Student: Which surface of the target does this nanobody cover?

Tutor: It covers a mostly helical face of a bacterial CopG family transcriptional regulator, where aromatic and aliphatic side chains lie among glutamines, serines and glutamates. The structures and outcomes here all come from computational predictions, and none has been measured.

Student: Here is the target sequence: MGERKFKQSDYMSLQLMEIESFRMALSHQSEENVSFQDAVVLWIAQGYADEFRTQYMKNKGEAEPATA

And here is the starting nanobody: QVQLVETGGGLVQPGGSLKLSCAASGSNFRLLIMGWYRQAPGKQRELVATMVGDAYKHSEDSVKGRFTISRDNAKNTVYLQMNSLKPEDTAVYYCNAIRVLFGEREYWGQGTQVTVSS

Predicted starting complex, target first:
């Protein structure tokens, strides 16, 4: 059983998946094809990136309590 | 948990105006994808307008130029300003919110009746 640590590649992969879910929700609700690039811009500008970071760090702590 | 409460519906003559409000409870209102939908008798619920944050707005073509979505983040409230109302705008109007982070969750208000009749 390995110790779980923050890995930038895991963070980036999950965030990209969350941005794609966001893009799909926008496209469905607006009935327009929102591009991934436009979704990224909204994700950053509207504070989703900051909230993702907060929740990601919290979830990592809850899913695998610190060894300390 | 997000709760949505619509107000501002009513009876209005053709050509009139109404402003609907949707008060949202819960955290991080800015991160909700907000929308207005409507459902006329015997028809399916349809999108009217949607808004993400302060910058992204989209309105259905049939209401474009007449209806405007806006928000007040300090009051956790989204609005629908409806001008030049027509009988075909008669419907129950619903507020919708979508939270997408770590699992999509969708919330609906109970609706407010708008009736446009002479």
């Amino acid at each position: 059983m390995g110790e779980r640590k923050f890995k930038q590649s895991d963070y980036m992969s999950l965030q990209l998946m969350e941005i794609e879910s966001f893009r799909m929700a926008l496209s469905h609700q607006s009935e327009e094809n929102v591009s991934f690039q436009d979704a990224v811009v909204l994700w950053i500008a509207q504070g989703y990136a900051d909230e993702f970071r907060t929740q990601y760090m919290k979830n990592k702590g809850e899913a695998e309590p610190a060894t300390a | 948990q997000v709760q949505l409460v619509e107000t501002g519906g009513g009876l209005v003559q053709p050509g009139g105006s109404l402003k609907l409000s949707c008060a949202a409870s819960g955290s991080n209102f800015r991160l909700l994808i907000m929308g207005w939908y409507r459902q006329a008798p015997g028809k399916q619920r349809e999108l009217v307008a949607t808004m993400v944050g302060d910058a992204y707005k989209h309105s259905e073509d049939s209401v474009k130029g007449r209806f405007t979505i806006s928000r007040d983040n300090a009051k956790n409230t989204v609005y629908l300003q409806m001008n030049s109302l027509k009988p075909e705008d008669t419907a129950v109007y619903y507020c919708n919110a979508i939270r997408v982070l770590f699992g999509e969750r969708e919330y609906w208000g109970q609706g407010t009746q708008v009736t446009v009749s002479s």

How do they fit together?

Tutor: Numbering runs sequentially along each chain, with no antibody scheme. Of the nanobody's binding loops, CDR1 lies against target Phe22, Leu26 and Tyr48, CDR2 reaches target Gln29, Ser30 and Leu42, and CDR3 extends to target Trp43 and Phe52. Each variant mutates the working design, meaning the best nanobody so far, and is compared with it.

Student: Does Ile98→Leu help or hurt?

Tutor: Neither, by the prediction, so Ile98 stays. This CDR3 residue grazes target Gln29, and leucine grazes both that and target Ala25. Binder Val100 loses its packing against target Tyr48, with no evident net cost.

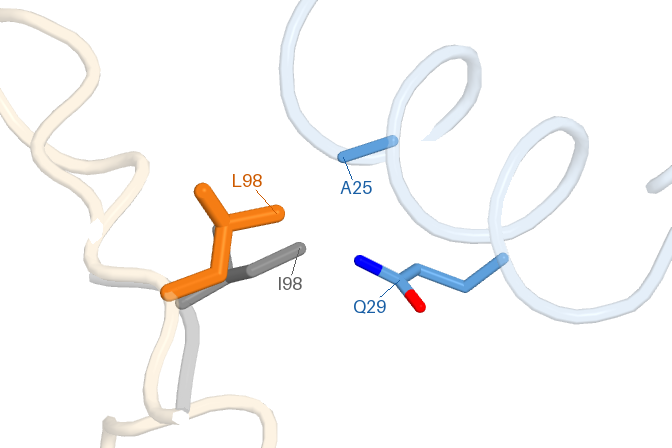
Ile98→Leu near target Ala25 and Gln29, with the old side chain gray, the new one orange and target residues blue. In every panel, a dashed line is a polar contact in that particular model; the discussion ignores those that don't recur across predictions.

Student: Would Asn28→Leu tighten or loosen the grip on the target?

Tutor: Neither is expected. Asn28 in CDR1 only brushes target Glu51, while leucine rests against it. A greasy side chain probably gains little beside a charged one, and the mutation is not kept.

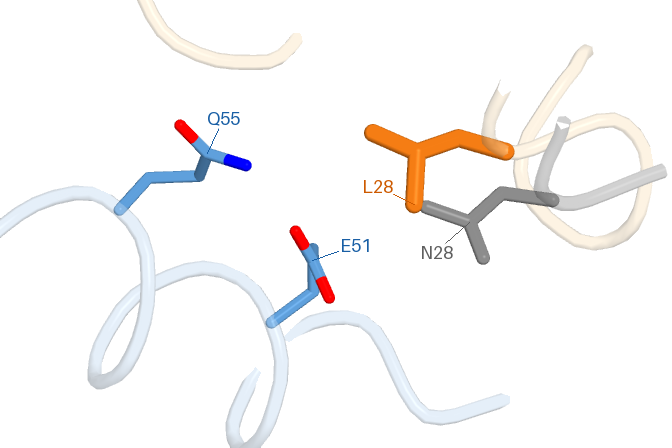
Asn28→Leu with target Glu51 and Gln55.

Student: Is the Leu32→Val/Gly53→Arg/Ala55→Arg variant a weaker or stronger partner?

Tutor: Weaker, the prediction says. Leu32 in CDR1 lightly touches target Tyr48, while Gly53 and Ala55 in CDR2 skim target Gln46. The variant cannot be placed reliably on the target. Two long arginines may crowd the space that small residues occupy, but that is a guess.

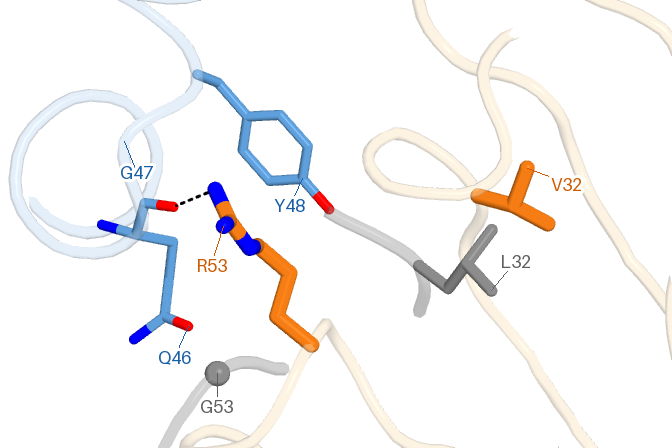
Gly53→Arg and Leu32→Val with target Gln46, Gly47 and Tyr48.

Student: Frankly, is Asn28→Asp/Leu31→Asn/Gly53→Asp bad news for binding?

Tutor: Yes, predicted binding suffers. Leu31 in CDR1 packs against target Gly47, Tyr48 and Glu51, and its backbone hydrogen-bonds to that tyrosine. Asparagine keeps only faint contact, and Asp28 puts a negative charge near target Glu51. These costs seem to outweigh the gains, which include hydrogen bonds from Asp53 to target Gln46 and from the binder's Arg30 backbone to target Tyr48.

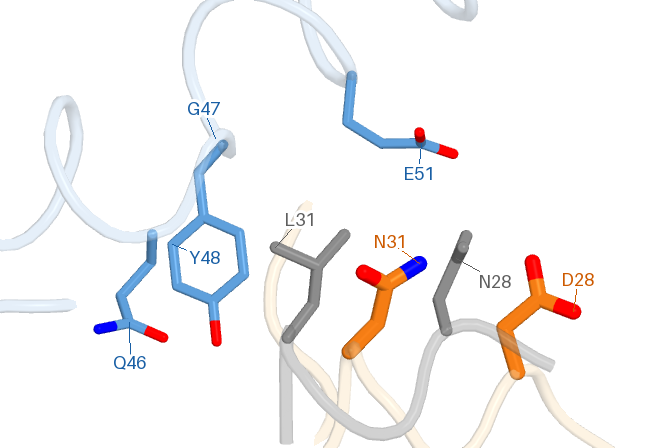
Leu31→Asn and Asn28→Asp with target Gln46, Gly47, Tyr48 and Glu51.

Student: Does Leu32→Glu/Ile33→Met/Asn96→Gly help or hurt?

Tutor: It hurts badly in the prediction. Ile33 in CDR1 sits on target Phe22 and Leu26, Asn96 at the base of CDR3 hydrogen-bonds to target Gln29, and Leu32 grazes target Tyr48. No trustworthy arrangement emerges afterward. Altered packing, a missing amide and a new charge could each contribute.

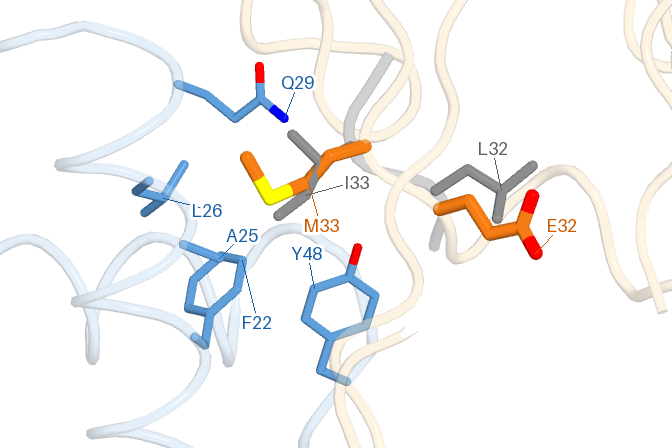
Ile33→Met and Leu32→Glu with target Phe22, Leu26, Gln29 and Tyr48.

Student: Would Asn28→Thr tighten or loosen the grip?

Tutor: Likely neither, as modelled. Threonine gives up the faint touch on target Glu51, while binder Val52 picks up contact with target Tyr48. Position 28 seems to contribute little, and the working design keeps its asparagine.

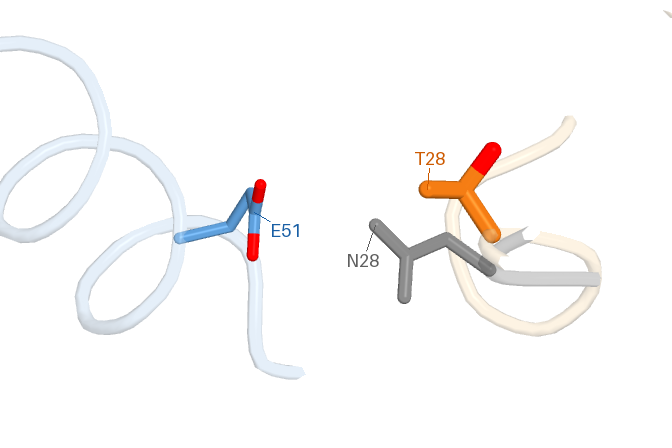
Asn28→Thr with target Glu51.

Student: Does Val100→Arg make a weaker or stronger partner for the target?

Tutor: Far weaker, it appears from the prediction. Val100 in CDR3 nestles against target Phe22 and Tyr48, and with arginine there is no dependable model of the complex. This single mutation suggests that a spot suited to a compact hydrophobic residue cannot accommodate a long, charged one.

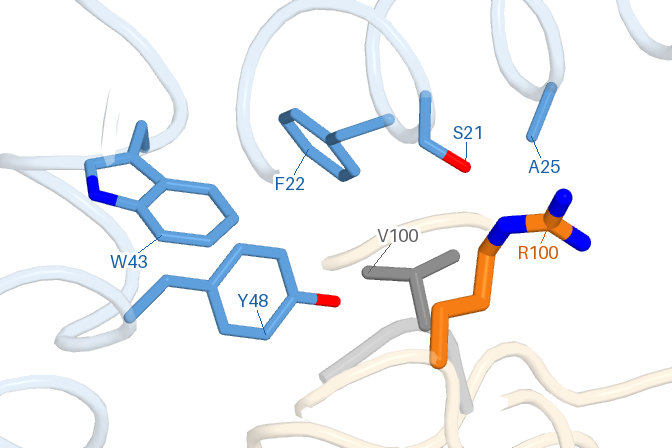
Val100→Arg with target Ser21, Phe22, Ala25, Trp43 and Tyr48.

Student: Is Arg30→Gly bad news for binding?

Tutor: No, the computed effect is neutral. Arg30 in CDR1 just reaches target Gln46, and so does glycine, which implies that the long side chain adds little here. The working design is unchanged.

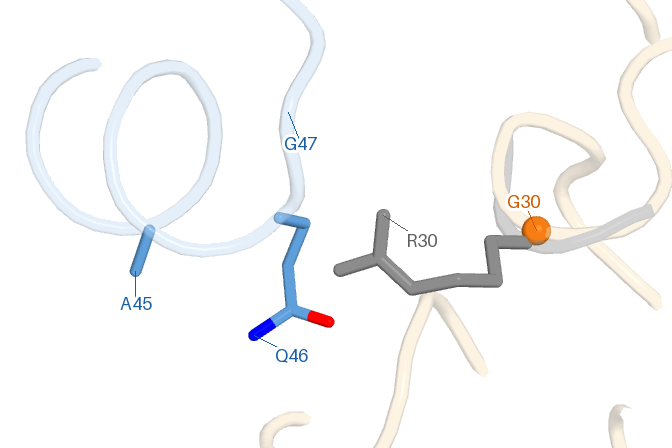
Arg30→Gly with target Ala45, Gln46 and Gly47.

Student: Does Asn28→Asp/Arg30→Val/Phe102→Tyr help or hurt?

Tutor: It is predicted to hurt. Phe102 in CDR3 lies against target Phe52, Gln55 and Tyr56. Tyrosine keeps the backbone hydrogen bond to target Glu18 and adds bonds to the backbone of target Phe52 and Tyr56, but stops packing against the latter. Val30 has no steady contact, and Asp28 again sits near target Glu51. Repulsion or shifted packing may be responsible, though the effects cannot be separated.

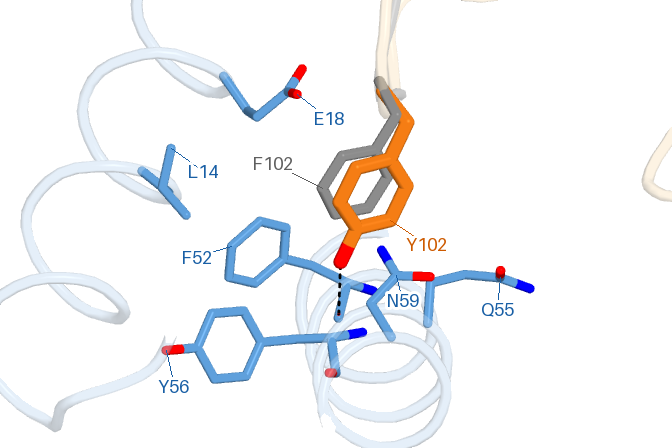
Phe102→Tyr with target Glu18, Phe52, Gln55 and Tyr56.

Student: Would Ile33→Pro/Ala55→Val/Tyr56→Met tighten or loosen the grip?

Tutor: Loosen it greatly, by the prediction. This replaces both Ile33, on target Phe22 and Leu26, and the CDR2 ring that leans on target Leu42, while enlarging Ala55 beside target Gln46. The new contacts are too uncertain to read. Proline lacks a backbone hydrogen-bond donor and might distort CDR1, but the other mutations may matter too.

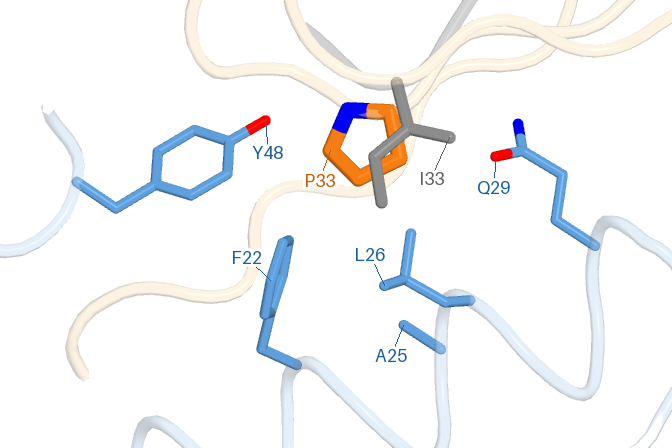
Ile33→Pro with target Phe22, Ala25, Leu26, Gln29 and Tyr48.

Student: Is the Leu31→Ser/Leu32→Phe/Leu101→Phe variant a weaker or stronger partner?

Tutor: Weaker, as modelled. Ser31 trades leucine's packing and backbone bond for a hydrogen bond to target Glu51, and position 32 still only brushes target Tyr48. In CDR3, Phe101 keeps leucine's contacts with target Trp43, Glu51 and Phe52 and adds target Glu18 and Tyr48. Extra contact elsewhere may again be failing to make up for Leu31.

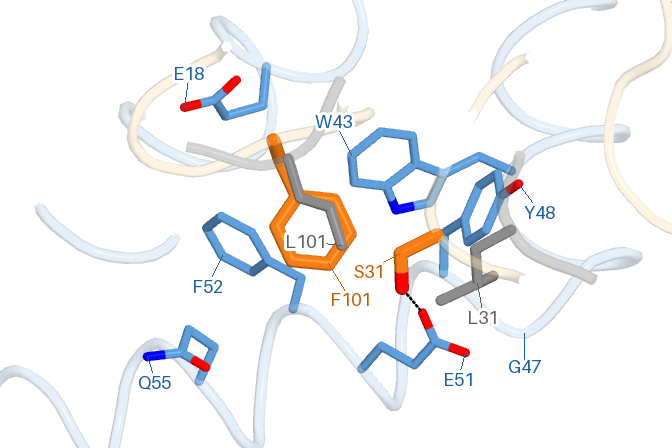
Leu101→Phe and Leu31→Ser with target Glu18, Trp43, Tyr48, Glu51 and Phe52.

Student: Is Val52→Ser bad news for binding?

Tutor: No, good news: predicted binding rises, and this becomes the working design. Val52 in CDR2 rests on target Phe22 and Leu26, whereas serine hydrogen-bonds to target Gln46. Binder Val100 also swaps contact with target Tyr48 for target Ser21. A small hydroxyl suits a glutamine amide, and that pairing seems worth more than the lost packing.

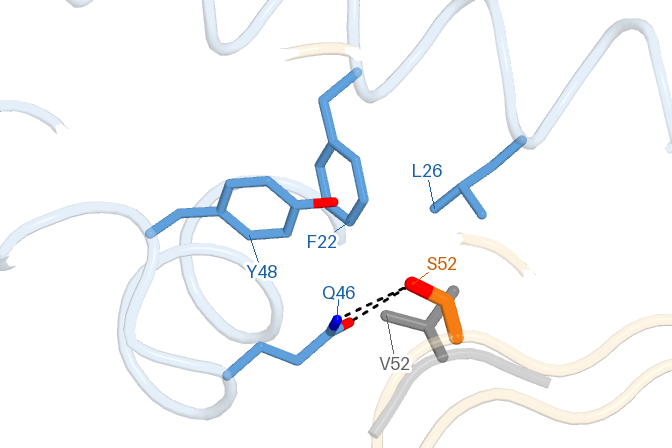
Val52→Ser with target Phe22, Leu26, Gln46 and Tyr48.

Student: Does Thr50→Ser/Ser52→Val/His58→Lys help or hurt?

Tutor: It hurts predicted binding. All three lie in CDR2. Ser50 still touches target Gln29 but loses threonine's hydrogen bond, and Val52 regains hydrophobic packing at the expense of its bond to target Gln46. Lys58 forms a salt bridge with target Glu32 in place of histidine's hydrogen bonds to that residue and the target's Ser30 backbone. Undoing Ser52 probably explains at least part of the loss.

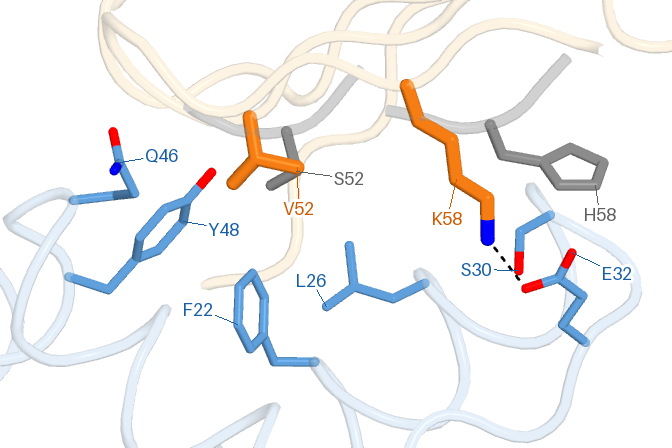
Ser52→Val and His58→Lys with target Phe22, Leu26, Ser30, Glu32 and Gln46.

Student: Would Arg30→Lys/Ser52→Lys/Ile98→Glu tighten or loosen the grip?

Tutor: It is expected to loosen it sharply. In the working design, both Ser52 and the backbone of Arg30 hydrogen-bond to target Gln46, and Ile98 skims target Gln29. The variant finds no convincing placement. Lysine may be too long for position 52, and Glu98 may bring an unpaired charge to the interface.

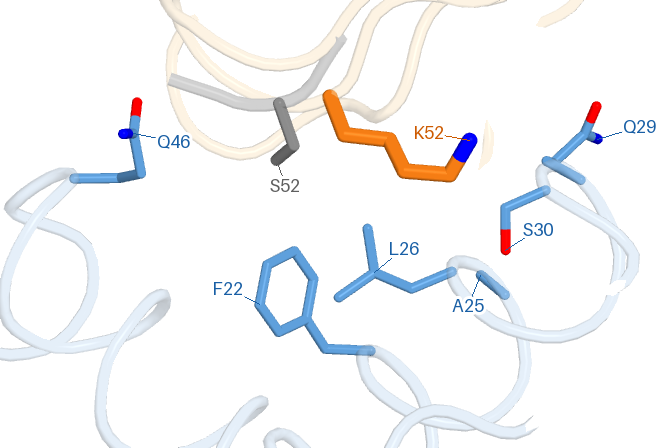
Ser52→Lys with target Phe22, Leu26, Gln29 and Gln46.

Student: Is the Glu104→Arg variant a weaker or stronger partner?

Tutor: Apparently neither, in the prediction, so it is not carried forward. Either side chain at this CDR3 position merely grazes target Ala25, which may be why reversing the charge matters so little.

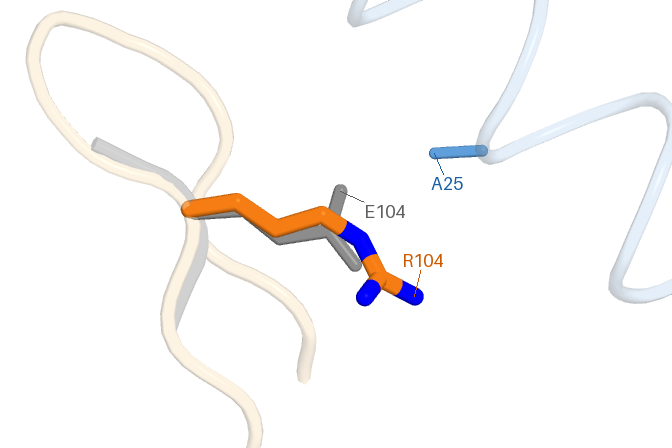
Glu104→Arg with target Ala25.

Student: And is Tyr56→Phe/Glu104→Arg/Arg105→Lys bad news for binding?

Tutor: No, computed binding improves, and all three mutations enter the working design. Binder Tyr56 packs against target Leu26, Val34 and Leu42 and hydrogen-bonds to target Ser30 and Glu32. Phenylalanine loses those bonds but keeps the packing and extends it to target Ser30. Binder Ser52 gains a backbone bond to target Gln46, while binder His58 and Asn96 lose bonds to target Glu32 and Gln29, respectively. Arg104 and Lys105 in CDR3 make no steady contact, so a better-seated ring is plausible, although no variant isolates it.

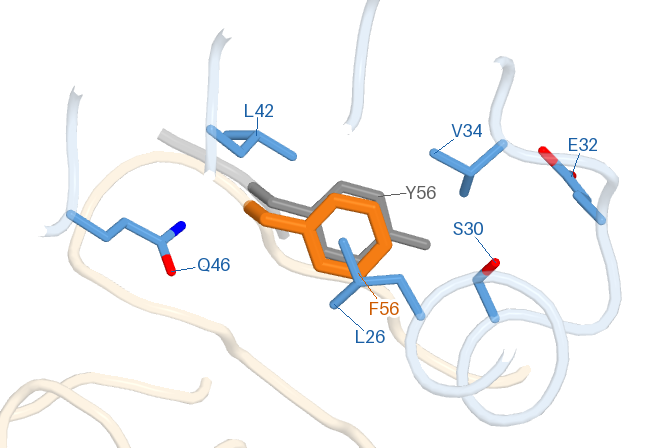
Tyr56→Phe with target Leu26, Ser30, Glu32, Val34 and Leu42.

Student: Does Leu31→Gln/Leu32→Tyr/Leu101→His help or hurt?

Tutor: It hurts greatly, by the prediction. Leu31 and Leu101 together cover target Trp43, Tyr48, Glu51 and Phe52, with Leu32 at the fringe. The resulting complex is too uncertain to interpret, but more polar residues at 31 and 101 probably match this largely aromatic patch poorly.

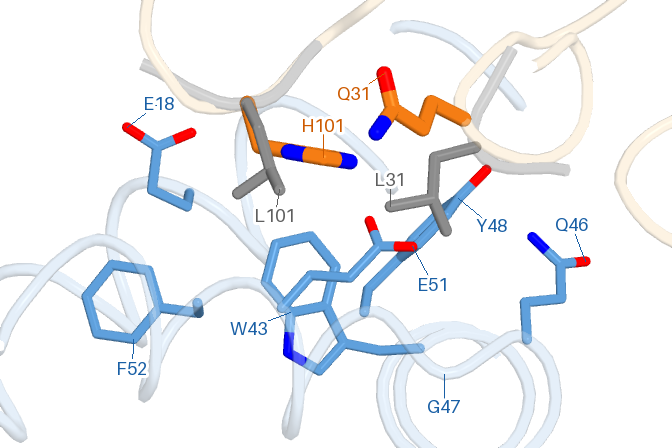
Leu101→His and Leu31→Gln with target Trp43, Tyr48, Glu51 and Phe52.

Student: Which design comes out best overall?

Tutor: The one carrying Val52→Ser/Tyr56→Phe/Glu104→Arg/Arg105→Lys. It is predicted to bind far better than the starting nanobody, though confidence in its interface is only moderate.

Its sequence is: QVQLVETGGGLVQPGGSLKLSCAASGSNFRLLIMGWYRQAPGKQRELVATMSGDAFKHSEDSVKGRFTISRDNAKNTVYLQMNSLKPEDTAVYYCNAIRVLFGRKEYWGQGTQVTVSS

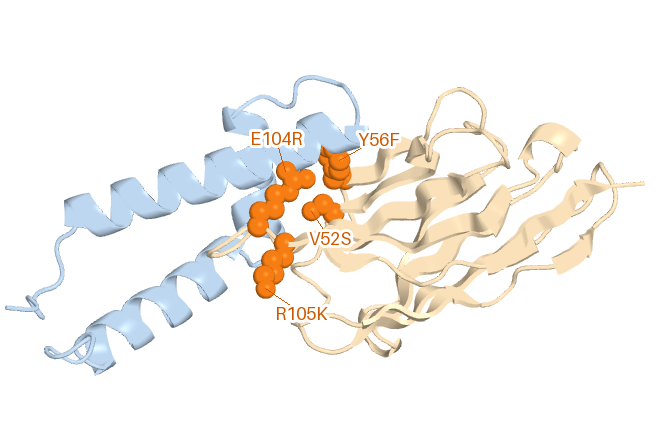
The whole final complex, with the target pale blue, the binder pale orange and the side chains that differ from the start as orange spheres.

Student: So what does this target want from a binder?

Tutor: The predictions favor hydrophobic side chains over its aromatic residues: binder Leu31 on target Tyr48, Ile33 and Val100 on target Phe22, Leu101 on target Trp43 and Phe52, and Phe102 on target Phe52. Of these, only Val100 is mutated alone, so the case for the others rests on contacts and combined mutations.

In CDR2, they favor a small hydrogen-bonding residue at 52, with serine facing target Gln46. The best design also has phenylalanine at 56 against target Leu26, Val34 and Leu42. Binder Thr50 and framework Tyr37 hydrogen-bond to target Gln29, and binder His58 to the backbone of target Ser30.

Binder positions 28, 30 and 104 tolerate the single mutations discussed, although both variants with Asp28 near target Glu51 fare worse. The predictions argue most directly against arginine at 100, and more tentatively against polar replacements at 31 and 101, proline at 33, and long charged residues at 52, 53 and 55. They favor keeping the hydrophobic cover intact while matching the target's glutamines with small polar partners.